The target, a KTSC domain-containing protein from Ferrovibrio: MALTKLVMNPVKSSNLSAVGYDPESKTMRVEFNGGARHDYSGITPEQFTDFMSAESKGKHFHKNFRSRSSKPVRDTD

The starting antibody Fv: VH: QVQLVESGGGSVQPGRSLRLSCEASGFTFSDYYMHWVRQPPGKGLEWVSSINFGGDGTAYADSVKGRFTISRDNARNSLYLQMNSLRLEDTAFYYCAKEDSYDPDDFDYNLYWGQGTLVTVSS VL: QSVLTQPPSASGTPGQRVTISCSGSSSNTDIDAVYWYQQLPGTAPKLLIYRNNKRSSGVPDRFSGSRSGTSASLAISGLRSEDEADYYCAAGSAPYSMRIVFGTGTKVTVL

Computed backbone of the complex, before any changes:
């Protein structure tokens, strides 16, 4: 995932703070309210669009993404 | 009103298999993540396994991975734990647990528990 | 990371305040919230506290929870004989994962 190309969009949720997406790598990045960020791979543009259109981002995440594998995102110097 | 009734426990020798069932009622079973948690007699709680709404997402404790399989049948409101290659250290009460949240638009680790079924593994 | 450490026991006389600690390692920085369960003798656990400090429905206000960093605490004020039970903290083992970790458990005795 390219560090400078991923724009994070704020969301309202008890658990989630922001979501970003890179269609080239099909990587979705989720930032949680505690500040941790995780990358989810294999996410289609349609899945991302459906997520961002959901009335409840928290409920949608729980239903569709929570059980998937993810990688922690670390800030490197 | 929410009820979870575990069954299938019993006494078996090491290396044998058991299948636990949990029958759910009083809620829309398919809308909830479910868990198995065990407790050796006189000891603490240990998470065993979890399953998502549809059954295609699962997770296991390292101690049971490769030996236990969680599954669900949403048409029958049933959760299962297939336990193969049982060991002495698998002896425990096994609880079925429903994961809930007081926030309908989000999720939490609020567990509602059944009463448990005892599995004893002994020679 | 998968350990939440609690003292094995705590005790008090009726009316006293008892506190139970729940300590994680540095790798617990990925957890968001701590939960507390009461297990009366011979029964299944029951949720007392969710999201660090919120009481579950029907839980008396003499039960309270708090959290600071990787440490959490359950307090029982006005201790009663019916509070004699095992208490467990719990948390997700990574942010919003399916995996749960339970504390080592604390037996509370009312003297």
């Amino acid at each position: 995932m390219a560090l400078t190309k991923l724009v994070m969009n704020p969301v309202k949720s008890s658990n989630l703070s922001a979501v970003g997406y890179d269609p080239e790598s099909k990587t979705m990045r989720v930032e949680f309210n505690g500040g941790a960020r995780h990358d989810y791979s294999g996410i289609t543009p349609e899945q991302f669009t459906d997520f961002m259109s959901a009335e409840s981002k928290g409920k949608h995440f729980h239903k569709n993404f929570r059980s998937r594998s993810s990688k922690p995102v670390r800030d490197t110097d | 009103q929410v009820q979870l009734v575990e069954s299938g426990g019993g006494s078996v020798q090491p290396g044998r298999s058991l299948r636990l069932s949990c029958e759910a009622s009083g809620f829309t079973f398919s809308d909830y993540y479910m868990h198995w948690v065990r407790q050796p007699p006189g000891k603490g709680l240990e998470w065993v396994s979890s399953i998502n709404f549809g059954g295609d997402g699962t997770a296991y404790a390292d101690s049971v991975k490769g030996r236990f399989t969680i599954s669900r049948d949403n048409a029958r409101n049933s959760l299962y734990l297939q336990m193969n290659s049982l060991r002495l250290e698998d002896t425990a009460f096994y609880y079925c647990a429903k994961e809930d949240s007081y926030d309908p638009d989000d999720f939490d680790y609020n567990l509602y528990w059944g009463q448990g079924t005892l599995v004893t593994v002994s020679s | 990371q998968s350990v939440l450490t609690q003292p094995p026991s705590a005790s008090g006389t009726p009316g006293q305040r008892v506190t139970i600690s729940c300590s994680g390692s540095s790798s617990n920085t990925d957890i968001d919230a701590v939960y507390w369960y009461q297990q009366l003798p011979g029964t299944a656990p029951k949720l007392l506290i969710y999201r660090n400090n919120k009481r579950s429905s029907g839980v008396p206000d003499r039960f309270s929870g708090s959290r600071s960093g990787t440490s959490a605490s359950l307090a029982i004020s006005g201790l009663r004989s019916e509070d004699e039970a095992d208490y467990y903290c719990a948390a997700g083992s990574a942010p919003y994962s399916m995996r749960i970790v339970f504390g080592t458990g604390t037996k509370v005795t009312v003297l």

The site comprised a loop (Ser13 to Asn15), a helix (Gly58 to Lys63) flanked by Ser56, Arg66 and Ser67, and strands carrying Phe32, Ala36 and His38. Target residues are unprefixed; H: and L: mark the antibody's heavy and light chains, each numbered sequentially. All structures and changes in binding described here were predicted, not measured.

The first mutant combined H:Y33G, H:D106S, H:Y109R and L:S97R. H:Tyr33 had rested against His62 and Arg66, H:Asp106 had hydrogen-bonded to the Ser13 loop, H:Tyr109 had grazed Arg66, and the L:Ser97 backbone had bonded to it. The predicted verdict was severe impairment relative to the parent sequence, meaning the best design so far. No reliable pose emerged, and no single mutation could be blamed.

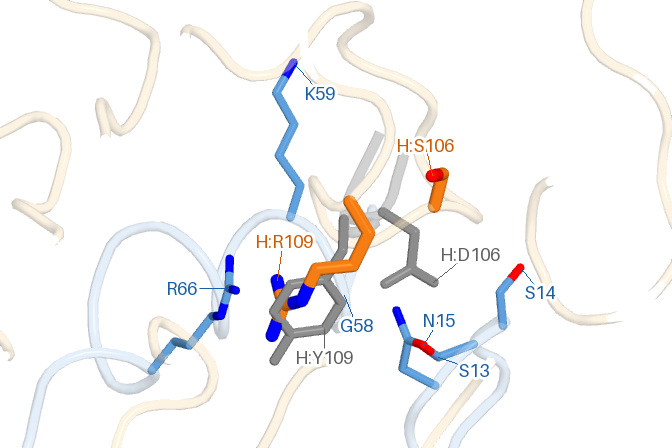
H:D106S and H:Y109R overlaid on the parent's pose near Ser13 to Asn15 and Arg66, with old side chains gray, new ones orange and target residues blue. The close-ups each come from a single predicted structure, whose polar contacts are dashed; the discussion ignores those that don't recur across predictions.

L:Y96A replaced a CDR-L3 tyrosine that lay against Asn15 and Phe32. It seemed to help predicted binding greatly, and this mutant became the parent sequence. Alanine kept the Phe32 contact and a backbone hydrogen bond to Arg66, and touched Phe61 instead of Asn15. A methyl group probably fitted this aromatic patch more comfortably than a bulky ring.

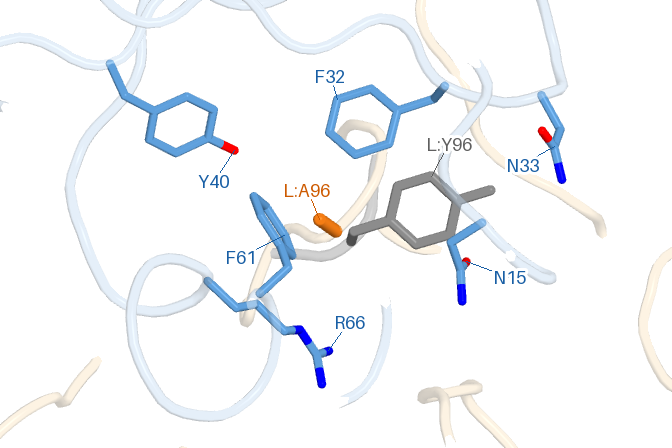
L:Y96A beside Asn15, Phe32, Phe61 and Arg66.

Next came H:F107Y, L:R51G, L:P95F and L:A96G. H:Phe107 had nestled among Asn15, Phe61, His62 and Arg66, L:Arg51 had bonded to Ser14 and Asn15, and L:Pro95 and L:Ala96 had touched Phe32. When these mutations entered the parent sequence, modelled binding was greatly weakened. The pose shifted: H:Tyr107 hydrogen-bonded to His62 but left Phe61, and both glycines lost contacts, although L:Phe95 reached His38. The added hydroxyl may have suited the nonpolar Phe61 surface poorly.

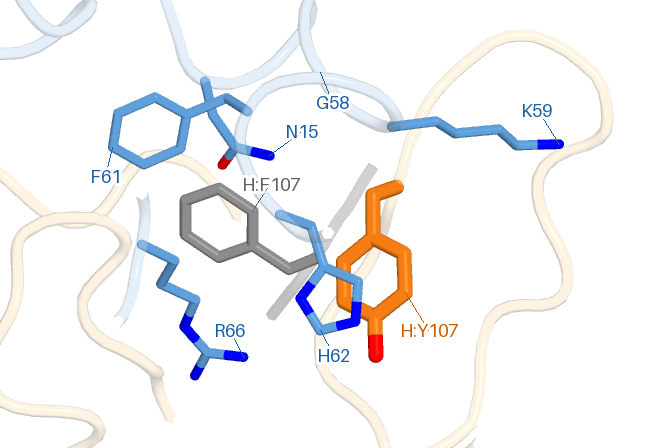
H:F107Y among Asn15, Phe61, His62 and Arg66.

H:S101D altered a CDR-H3 serine with no stable target contact. With it, predicted binding weakened. Aspartate made no stable contact either, so the contacts left the loss unexplained.

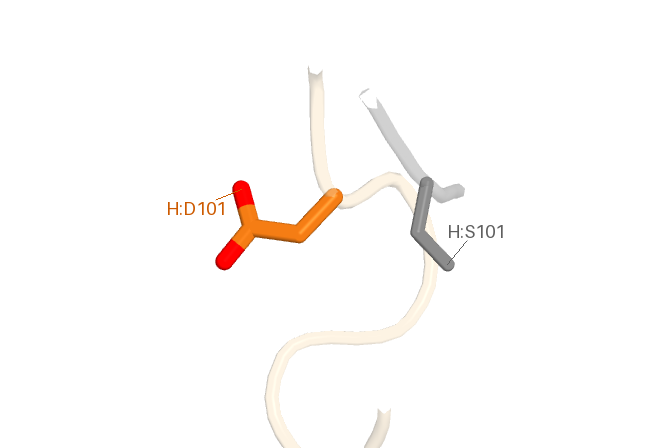
H:S101D, with no target residue near enough to draw.

L:R99E reversed a charge in CDR-L3, at a position that did not engage the target. Afterwards, the mutant showed rough parity with the parent sequence in computed affinity. Glutamate also found no partner, which probably explained the tolerance.

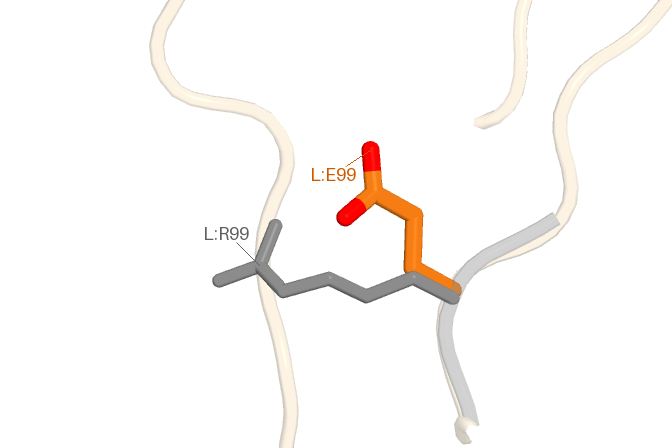
L:R99E, with no target residue within drawing range.

H:Y33Q, H:D106N, L:D30N and L:P95V changed residues touching, respectively, His62 and Arg66, the Ser13 loop, His38, and Phe32. The predicted consequence for complex formation was a large loss, with no trustworthy pose. Asparagine resembles aspartate in shape but lacks its charge and swaps an acceptor for a donor, one possible contributor.

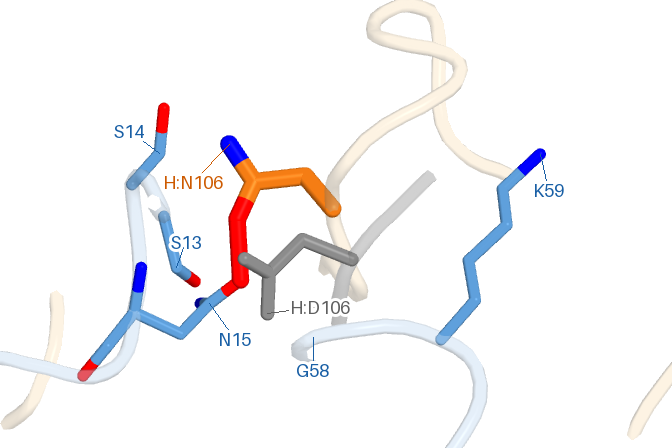
H:D106N beside Ser13, Ser14 and Asn15.

H:F107L alone removed the CDR-H3 ring seated between Asn15 and the helix. The modelled verdict was severe impairment. Leucine touched the same residues but lost the backbone hydrogen bond to Asn15. H:Asp106 also lost its bonds to Asn15, gaining one to Ser14 as H:Asp103 lost its own. The flat ring therefore seemed to position the neighbouring polar network, which hydrophobicity alone could not do.

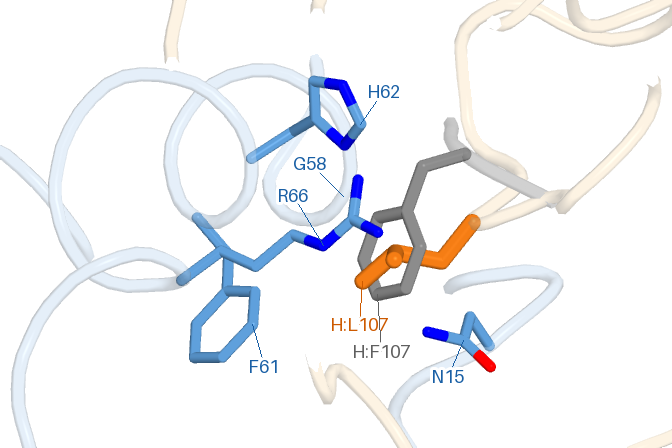
H:F107L among Asn15, Gly58, Phe61, His62 and Arg66.

L:T29R lengthened a CDR-L1 residue that had no lasting target contact. It looked about neutral for predicted binding. The arginine came near the likewise positive Arg74, apparently at little cost, perhaps because both side chains are flexible.

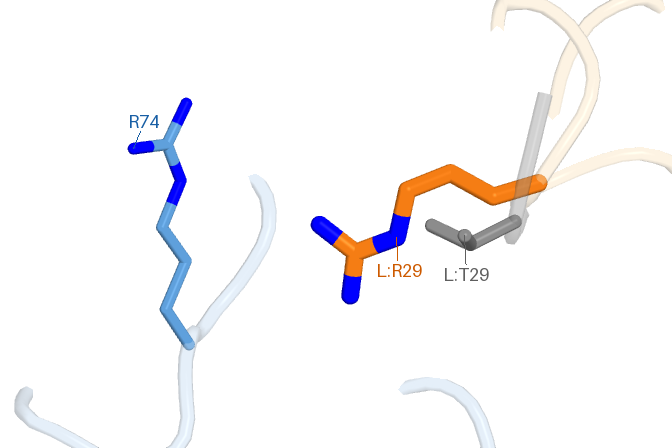
L:T29R near Arg74.

Another mutant joined H:F107Y, in the seat beside Phe61, to L:D30E, L:A96F and L:M98I. Those light-chain positions had contacted His38, the aromatic patch and Ser67, respectively. When these were introduced, predicted binding was much weakened. L:Phe96 spread across Asn15, Phe32 and the helix, H:Tyr107 again left Phe61, L:Glu30 only grazed Ala36, and L:Ile98 moved to Arg66. H:Asp105 lost its bond to Lys59. The two rings may have competed for space, so broader contact at one position need not help overall.

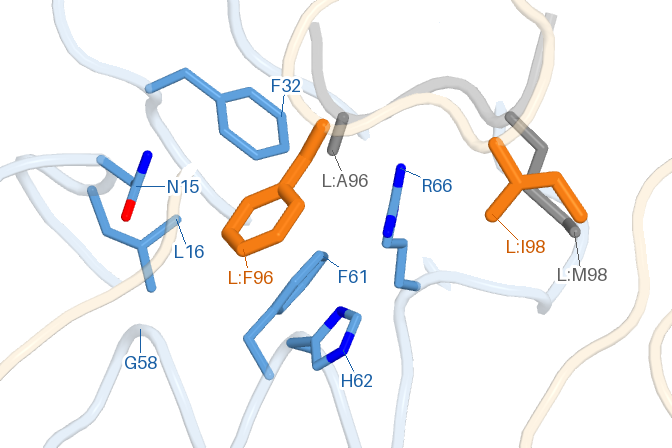
L:A96F and L:M98I near Asn15, Phe32, Phe61 and Arg66.

H:D105I replaced a CDR-H3 aspartate that leaned on Ser56 and bonded through its backbone to Ser56 and Lys59. With isoleucine, modelled binding weakened, although those contacts all survived. Longer-range attraction to Lys59 may have been lost, but the contacts themselves offered no explanation.

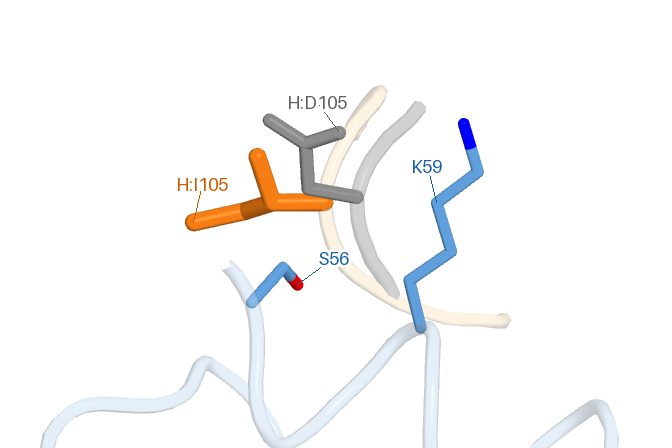
H:D105I beside Ser56 and Lys59.

L:D30Q neutralised the CDR-L1 aspartate that hydrogen-bonded to His38. After this mutation, expected affinity stayed about level with the parent sequence. Glutamine held no steady contact, suggesting that the bond was dispensable.

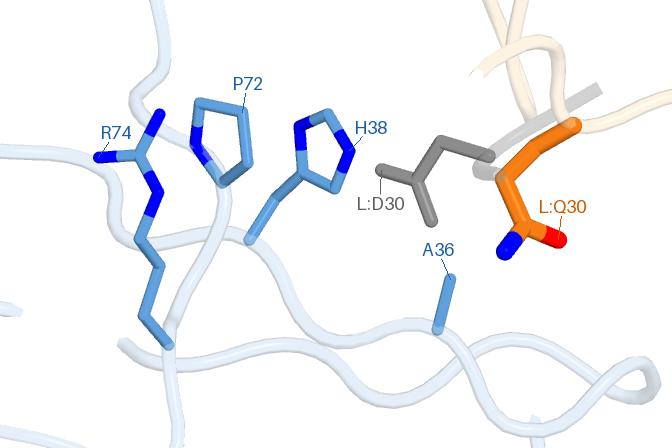
L:D30Q near Ala36, His38, Pro72 and Arg74.

H:E99D, H:D106T, H:F107L and L:D30N changed, in order, the salt-bridge partner of Arg66 and residues contacting the Ser13 loop, the helix and His38. The computed consequence was a large loss of binding, and the antibody could not be placed confidently. H:F107L had been damaging alone; shortening H:Glu99 may also have strained the salt bridge.

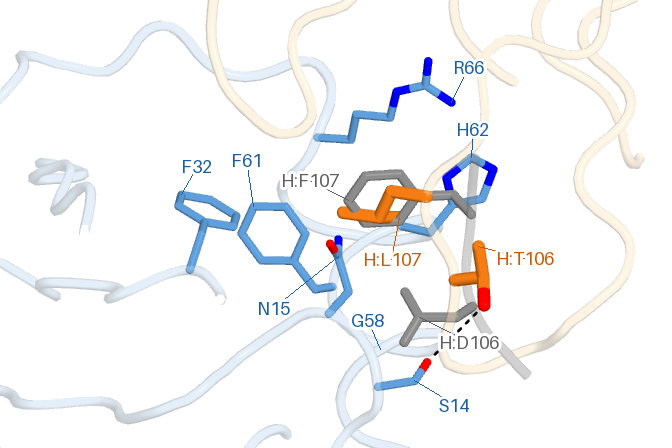
H:F107L and H:D106T near Ser14, Asn15, Phe61 and His62.

H:Y33S, H:D106G and H:F107L shrank residues that met His62 and the Ser13 loop, while the accompanying L:T29I changed a noncontacting position. The predicted verdict was severe impairment. H:Ser33 hydrogen-bonded to His62, but H:Gly106 merely brushed the target, H:Leu107 retained only Asn15, and H:Asn52 let go of Ser67. New bonds from H:Asp105 to Ser13 and Ser14 apparently could not compensate.

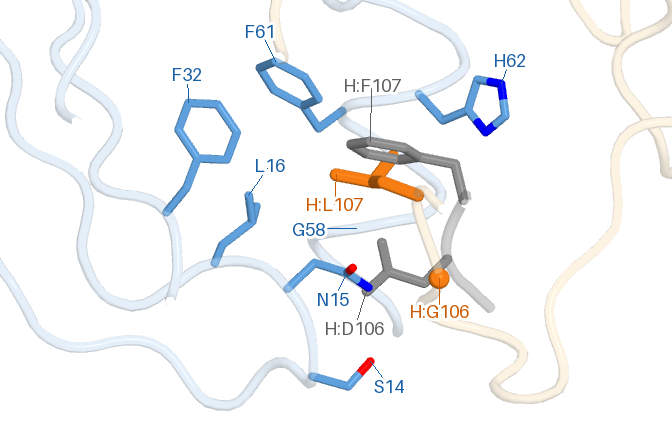
H:F107L and H:D106G near Ser14, Asn15, Phe61 and His62.

H:E99D, H:D106T and L:D30N were then combined with H:Y109G, at positions contacting Arg66, the Ser13 loop and His38. The combination appeared to hurt predicted binding badly and gave no dependable pose. Since H:Phe107 remained, that ring seemed insufficient once its neighbours were altered.

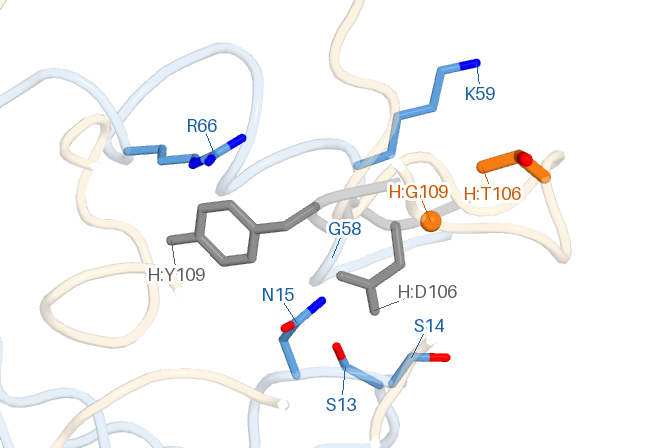
H:D106T and H:Y109G overlaid on the parent's pose near Ser13 to Asn15 and Arg66.

L:D30E, L:A33N, L:S93A and L:A94S came together. L:Asp30 had bonded to His38, L:Ala94 had grazed it, and the others had no stable contact. When these entered the parent sequence, predicted binding improved, and all were kept. L:Glu30 both bonded to and lay against His38, and L:Pro95 gained contact with Ala36; the other mutated positions gained nothing. Glutamate's longer reach may have helped in this setting, but it had missed His38 in an earlier mutant and was never tested alone.

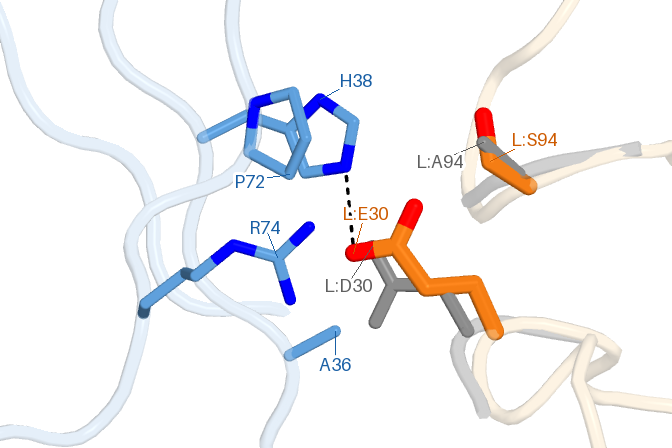
L:D30E and L:A94S near Ala36, His38, Pro72 and Arg74.

The best design carried L:Y96A with L:D30E, L:A33N, L:S93A and L:A94S. Its interface was modelled confidently, and it was predicted to bind far better than the start.

Its sequence: VH: QVQLVESGGGSVQPGRSLRLSCEASGFTFSDYYMHWVRQPPGKGLEWVSSINFGGDGTAYADSVKGRFTISRDNARNSLYLQMNSLRLEDTAFYYCAKEDSYDPDDFDYNLYWGQGTLVTVSS VL: QSVLTQPPSASGTPGQRVTISCSGSSSNTEIDNVYWYQQLPGTAPKLLIYRNNKRSSGVPDRFSGSRSGTSASLAISGLRSEDEADYYCAAGASPASMRIVFGTGTKVTVL

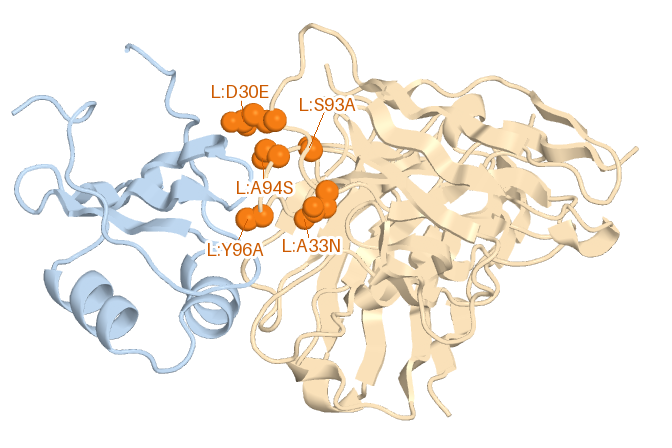
The final complex, with the target pale blue, the antibody pale orange and the mutated side chains as orange spheres.

The predictions favored keeping the heavy-chain core: phenylalanine at H:107 against Phe61 and His62, aspartate at H:106 for the Ser13 loop, glutamate at H:99 for Arg66, and tyrosine at H:33 on His62. Of these, only H:Phe107 was tested alone; the case for the others rested on contacts and combined mutations. On the light chain, they favored a small alanine at L:96 against Phe32 and Phe61 and, less certainly, glutamate at L:30 beside His38, while L:29 and L:99 tolerated charge changes. They argued against leucine or probably tyrosine at H:107, bulky rings at L:96, isoleucine at H:105 and aspartate at H:101.